A nanobody on a cyclophilin-like fold

The surface we are looking at is a patch of strands and loops on a cyclophilin-like fold protein from Actinomycetes. The strands offer aromatic side chains interspersed with charged ones, and the loops add a proline, a tryptophan and an isoleucine. The binder covering this patch is a nanobody.

Here is the target: MVDVTLEEDNPTTRDLLTRLPTTLRLEEFAGREKIGYPSPGLIVEGSPGSDPEDGDLIYFTPWGNIGFYYDASGIDYSEKTIHLGSYDATPDQLAAFDDTDVTIEVVP

And here is the starting nanobody: QLQLVESGGGLVQAGGSMRLSCAASGSSPNDIMGWHRQAPGKQRELVAAMYKDRTHYDDSVKGRFTISRDNTKNTVYLQMNSLKVEDTAVYYCARSFSTQFNVDYWGQGTQVTVSS

A model of the two together, with the target as the first chain:
């Protein structure tokens, strides 16, 4: 179990919240992030971009993926990278998510 | 040992079509592949990119350009239709290891010139 905090109130985070609980299949990308694809894609109009940092939860508009960044070094600001929040996970917890289904849900 | 070699550029009349090819030796189907262009005196800009079955296009080329990939030939294509003079640029094949379109490898570029 990994704690996720939605730190932004933007059209994208509001859309994500309407879908919870939701299940994503996560995969590794480039040794930098775990990614999953909400279906359908999240609303992006009106949401500002960001400069990702390690521990960020983001939505990347061109592919329509949620990303769990763990190595954002060398990644710059992009208007296409919408900051959603942050997550608290160890590398071992993230490694357990490769090619697996995870469920994101609100906890009481 | 990753190499990107573009071909297919040249002179074309406005309204015409052209297909660029990029031989992408050593690439993986899981890499982000794309095309960027640079007009004289301008910054290099993303034109199109693909990752697996997903594609992304700059607004200026949507509906006119199509990116595709033949994994059996390790080749990425850019089909350019309804060409405009504004499309004149050097076109670069690009490979990225990041969802952010940060380019890790560039090709040498191929000139596309659209005349009116």

Numbering is sequential along each chain and follows no antibody scheme. Every structure and effect here is a computer prediction, with nothing measured in a lab.

At the start, all three of the binder's CDR loops meet target Trp63, and CDR3 extends toward target Tyr69 and Ile75. We compare each mutant with the reference, meaning the best design so far.

We begin with T99K, in CDR3, and the predicted effect is negative. Binder Thr99 rests against target Phe29, Phe60 and Trp63 and hydrogen bonds to Glu33 and Tyr69. Lysine yields no reliable pose, perhaps because a long, charged chain fits poorly among those rings.

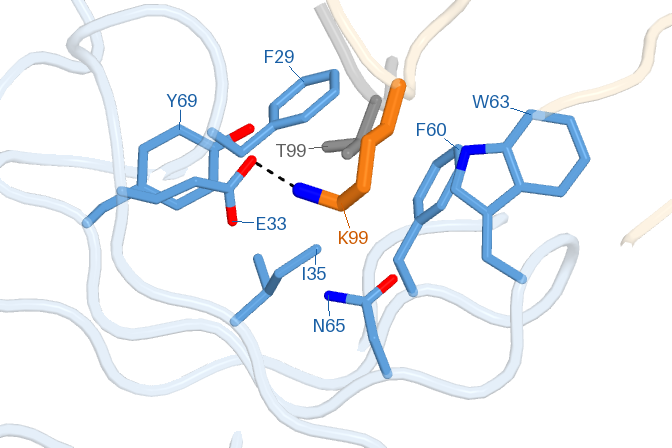
T99K near target Phe29, Glu33, Trp63 and Tyr69, with the old side chain gray, the new one orange and the target blue. These views use one predicted model apiece and draw its polar contacts as dashes; the discussion ignores those that don't recur across predictions.

With M33I/T55R, the predicted effect is strongly positive, and this becomes the reference. Binder position 33, in CDR1, makes no lasting target contact before or after, and position 55, in CDR2, only grazes the surface. Elsewhere, binder Phe97 gains contacts with target Arg32 and Gly74, while binder Arg54 loses a hydrogen bond. The benefit may be indirect, and this pair alone cannot tell us which edit supplies it.

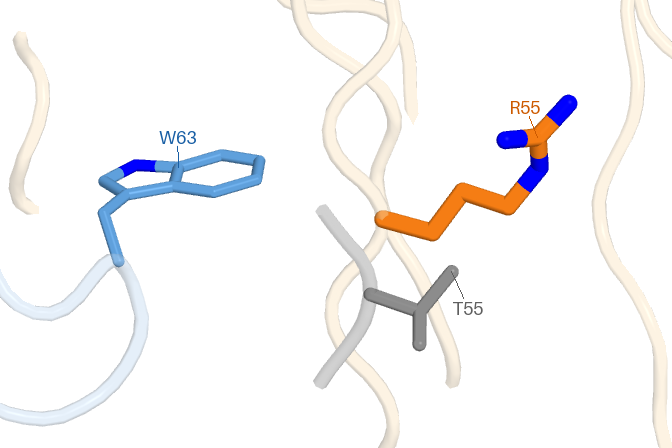
T55R beside target Trp63.

T99M has a positive predicted effect and is carried forward too. Methionine gives up threonine's hydrogen bonds to target Glu33 and Tyr69, but reaches Ile35 while keeping Phe29 and the backbone hydrogen bond to Trp63. This greasy spot seems to welcome a long side chain if, unlike lysine, it is uncharged.

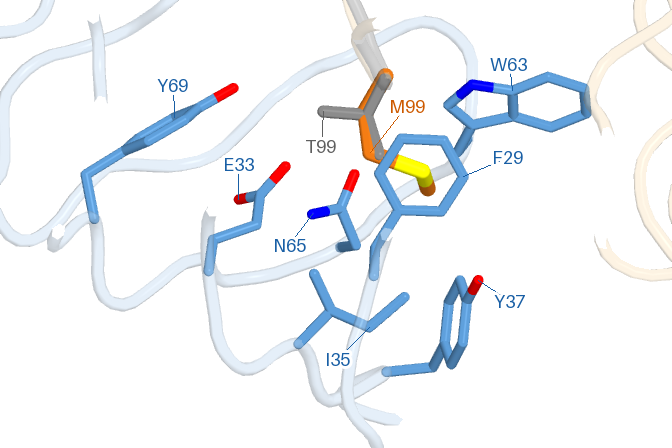
T99M among target Phe29, Ile35 and Trp63.

Next door, S98P gives a strongly negative predicted effect. Serine lies against target Ile75, whereas proline meets Phe29 and Ala30 in a shifted pose, and binder Ile32, Ala49 and Tyr51 each lose a contact. Proline's rigid backbone may reshape CDR3.

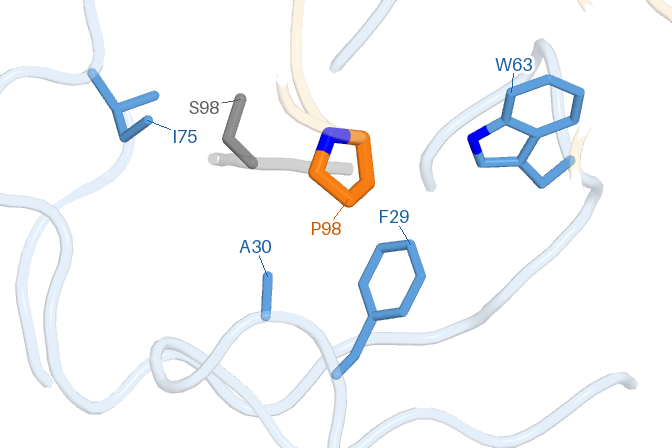
S98P with target Phe29, Ala30, Trp63 and Ile75.

For I32V/F97Q, the prediction is negative. In CDR1, the shorter valine keeps target Phe29 but no longer reaches Trp63. In CDR3, glutamine adds a hydrogen bond to target Arg32 but leaves Gly74. Either loss of packing could be responsible.

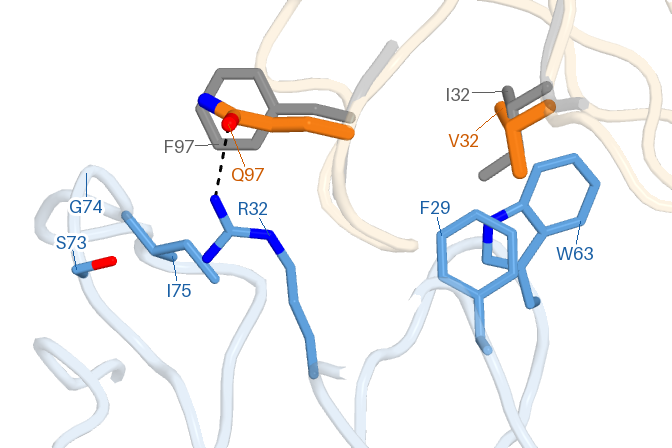
I32V/F97Q with target Phe29, Arg32, Trp63 and Gly74.

F97G/S98I comes out strongly negative. In the reference, these CDR3 residues cover target Arg32, Gly74 and Ile75, but the mutant cannot be placed with confidence. Glycine removes a ring and frees the backbone while isoleucine adds bulk, and either might unsettle the loop.

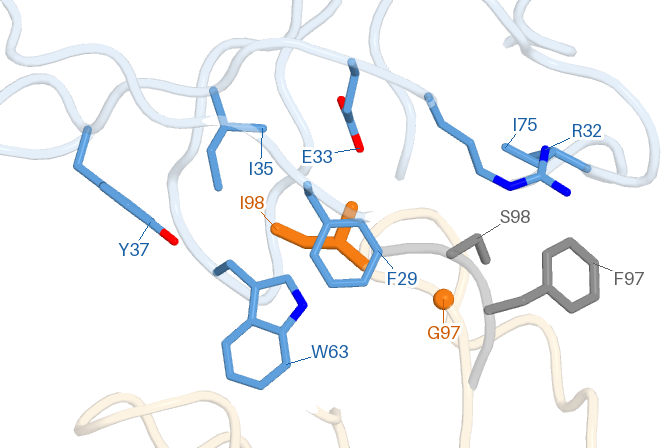
F97G/S98I laid onto the reference pose, near target Arg32, Trp63 and Ile75.

The predicted effect of A49L/S96L is strongly negative. Leucine 49, in CDR2, touches target Trp63 as alanine does, and position 96, in CDR3, loses its faint contact with target Phe29. Binder Gln100 also parts from target Tyr69, suggesting that added bulk displaces CDR3.

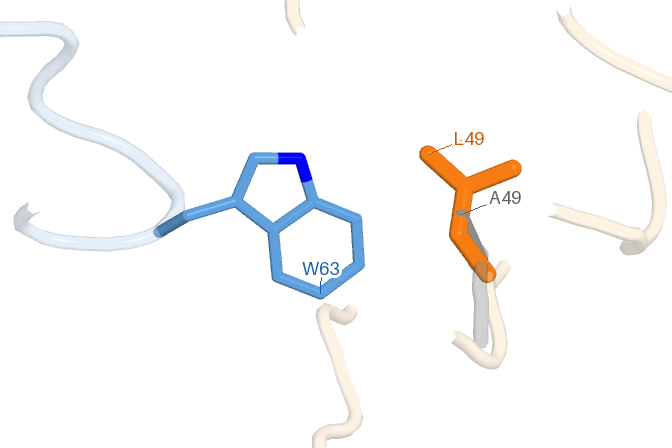
A49L beside target Trp63.

Now take K52R, whose predicted effect is neutral, so the reference keeps lysine. Both side chains form a salt bridge from CDR2 to target Glu27, and either positive charge seems to serve.

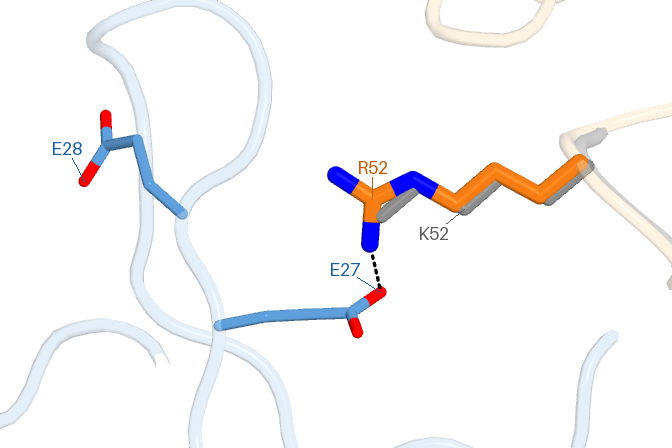
K52R with target Glu27 and Glu28.

Q100I has a large negative predicted effect. This CDR3 glutamine nestles against target Phe60, Tyr69 and Ile75, hydrogen bonding to the tyrosine. Isoleucine ends up at target Pro62 and Trp63 as the pose moves, and binder Phe97 loses target Arg32. A branched chain without a polar tip apparently cannot anchor the loop in the same place.

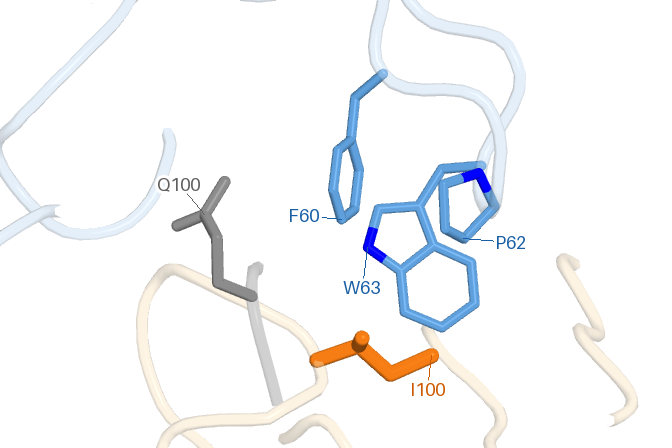
Q100I with target Phe60, Pro62 and Trp63, the old binder laid onto the new pose.

For Y51I/Q100M, the predicted effect is negative. At CDR2 position 51, isoleucine keeps target Phe29 and Trp63 but loses Ile35 and the hydrogen bond to Glu27. Methionine stays against target Phe60 and Ile75 and adds Pro52 and Thr81, without the bond to Tyr69. Each edit removes a hydrogen bond, and we cannot separate their costs.

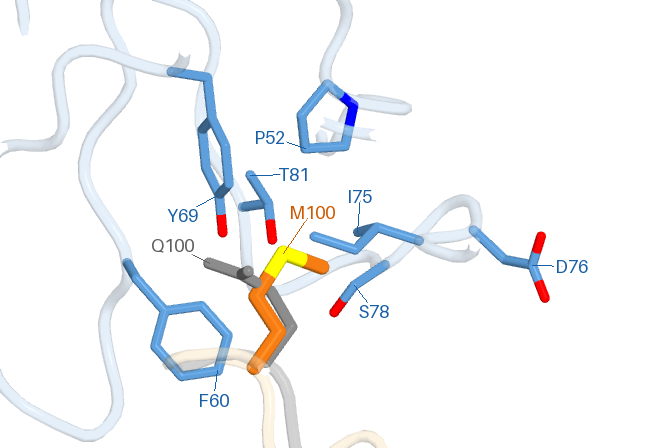
Q100M among target Pro52, Phe60, Tyr69, Ile75 and Thr81.

R55T leaves the prediction essentially unchanged, and arginine stays in the reference. Either residue merely brushes target Trp63. Since restoring threonine makes so little difference, M33I probably accounts for the earlier paired gain, perhaps through packing within the nanobody.

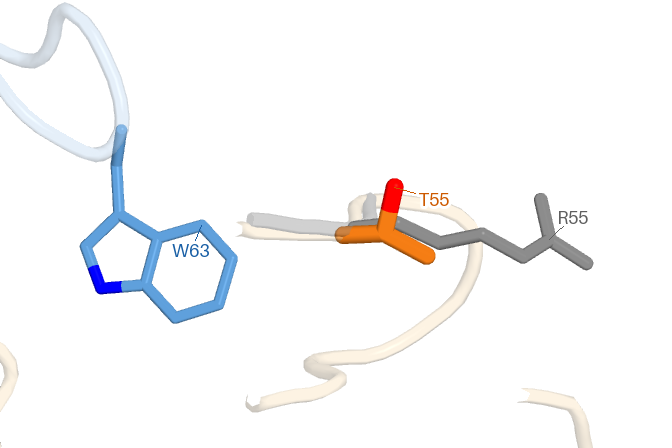
R55T beside target Trp63.

With F101Y, the predicted effect is strongly negative. Both CDR3 rings sit against target Phe60, Pro62 and Trp63, and tyrosine even adds a hydrogen bond to Trp63. The contacts do not explain the result, though burying a hydroxyl may cost more than that bond returns.

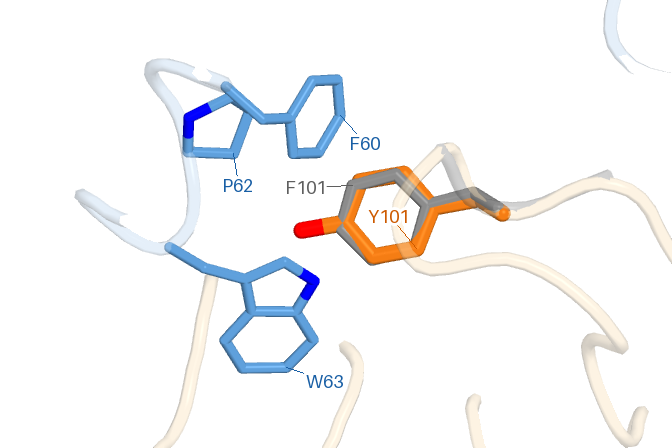
F101Y with target Phe60, Pro62 and Trp63.

S98I on its own is strongly negative in the prediction. Isoleucine keeps target Ile75 and adds Arg32, Glu33 and Tyr69, but binder Phe97 loses its backbone hydrogen bond to target Arg32. Together with the proline result, this suggests that the loop's shape depends on a small, unconstrained residue here.

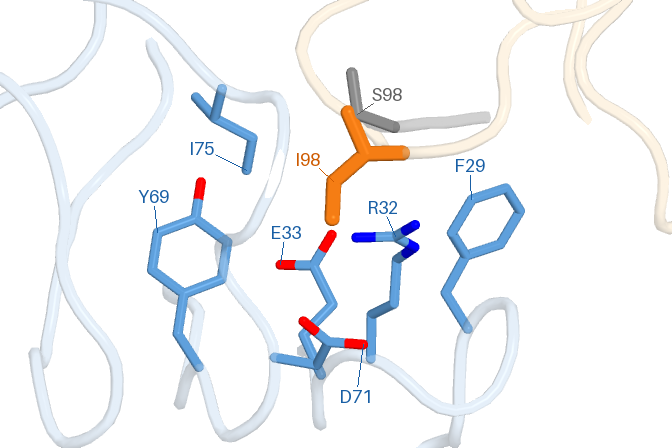
S98I among target Arg32, Glu33, Tyr69 and Ile75.

R55E/Q100F produces a large negative predicted effect. Glutamate, like arginine, only skims target Trp63. Phenylalanine extends glutamine's contacts to target Pro52 and Thr81 but lacks the hydrogen bond to Tyr69, and binder Phe97 again loses its bond to target Arg32. Position 100 is the likelier cause, although the charge reversal is not tested alone.

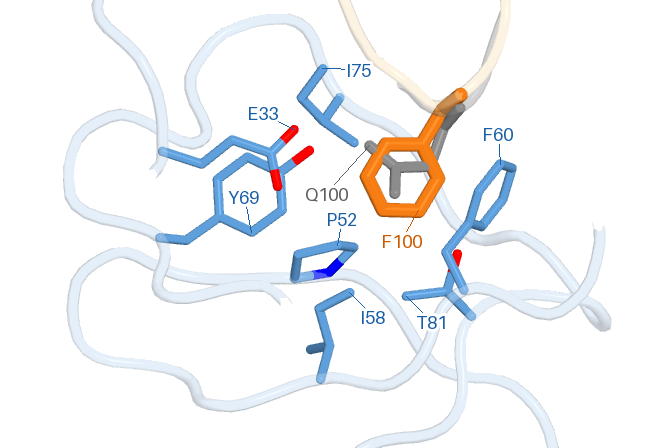
Q100F among target Pro52, Phe60, Tyr69, Ile75 and Thr81.

For R54W, the prediction is strongly negative. This CDR2 arginine lies along target Tyr37 and Trp63, and with tryptophan no trustworthy pose emerges. A broad, rigid ring may not fit where a flexible chain does.

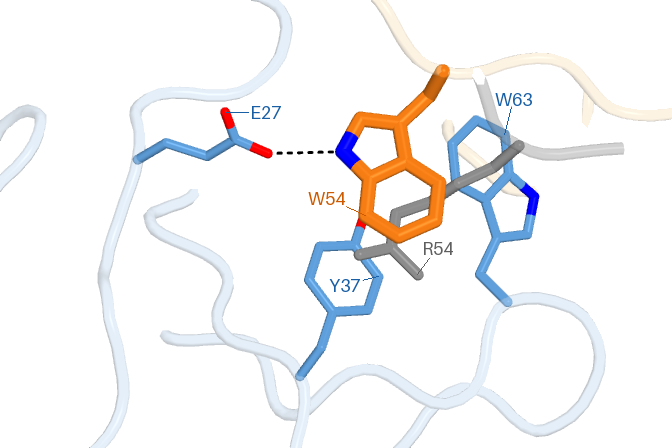
R54W with target Glu27, Tyr37 and Trp63.

R54K/N102L has a negative predicted effect. Lysine preserves the contacts with target Tyr37 and Trp63, while leucine, in CDR3, settles onto target Ile75, which asparagine hardly reaches. However, binder Phe97 loses its packing on target Gly74, as does binder Gln100 on target Tyr69. Either edit could lie behind this.

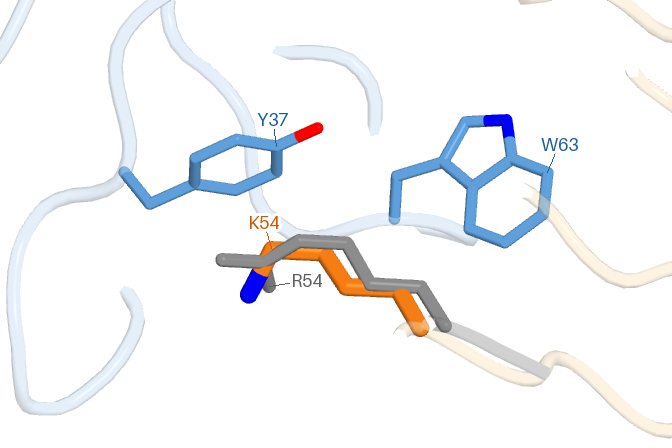
R54K with target Tyr37 and Trp63.

With H56L, the predicted effect is negative. Both residues reach from CDR2 to target Pro62 and Trp63, so the contacts offer no explanation. Histidine's flat, polar ring may simply match that loop better.

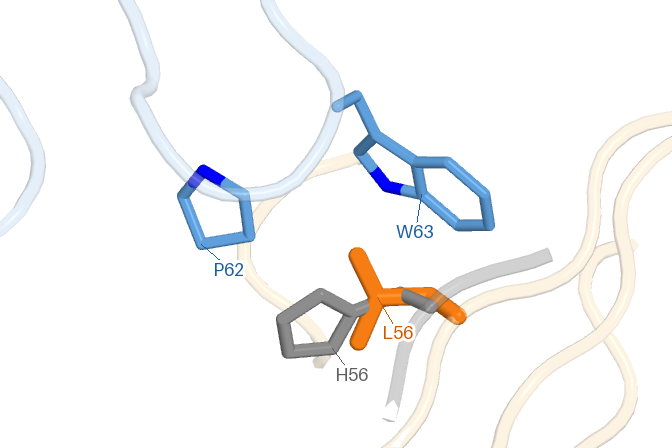
H56L with target Pro62 and Trp63.

The best design overall is therefore M33I/T55R/T99M. Its predicted effect relative to the start is strongly positive, and its interface is modelled with confidence.

Here is its sequence: QLQLVESGGGLVQAGGSMRLSCAASGSSPNDIIGWHRQAPGKQRELVAAMYKDRRHYDDSVKGRFTISRDNTKNTVYLQMNSLKVEDTAVYYCARSFSMQFNVDYWGQGTQVTVSS

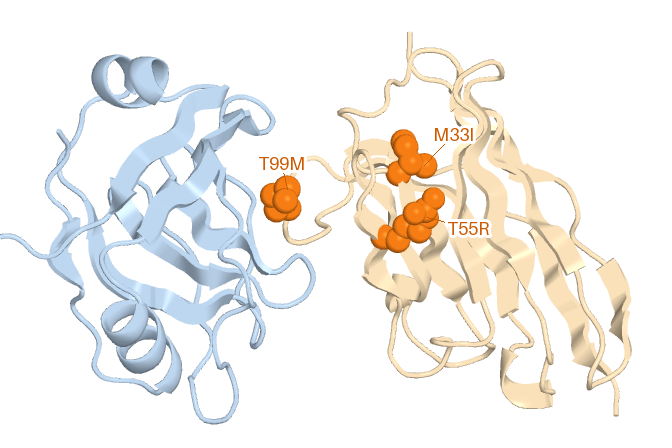
The final complex, with the target pale blue, the binder pale orange and the side chains that differ from the start as orange spheres.

So what does this target want? The predictions favor a close, largely nonpolar fit around target Trp63 and its neighbors Phe29, Phe60 and Pro62, supplied by binder Ile32, Ala49, Tyr51, Arg54, His56, Met99 and Phe101. At binder position 99, they prefer methionine to threonine or lysine. Away from the contacts, they probably favor isoleucine at 33, while 55 accepts arginine or threonine.

Around that core, they favor specific polar links: lysine or arginine at binder position 52 for target Glu27, the backbone of binder Phe97 for target Arg32, and binder Gln100 for target Tyr69, with a small serine at binder position 98. They disfavor proline or isoleucine at 98, tryptophan at 54, leucine at 56, a hydroxyl at 101, and every mutant with a hydrophobic replacement at 100. In these predictions, extra contacts seem to help only when the surrounding loop stays in place.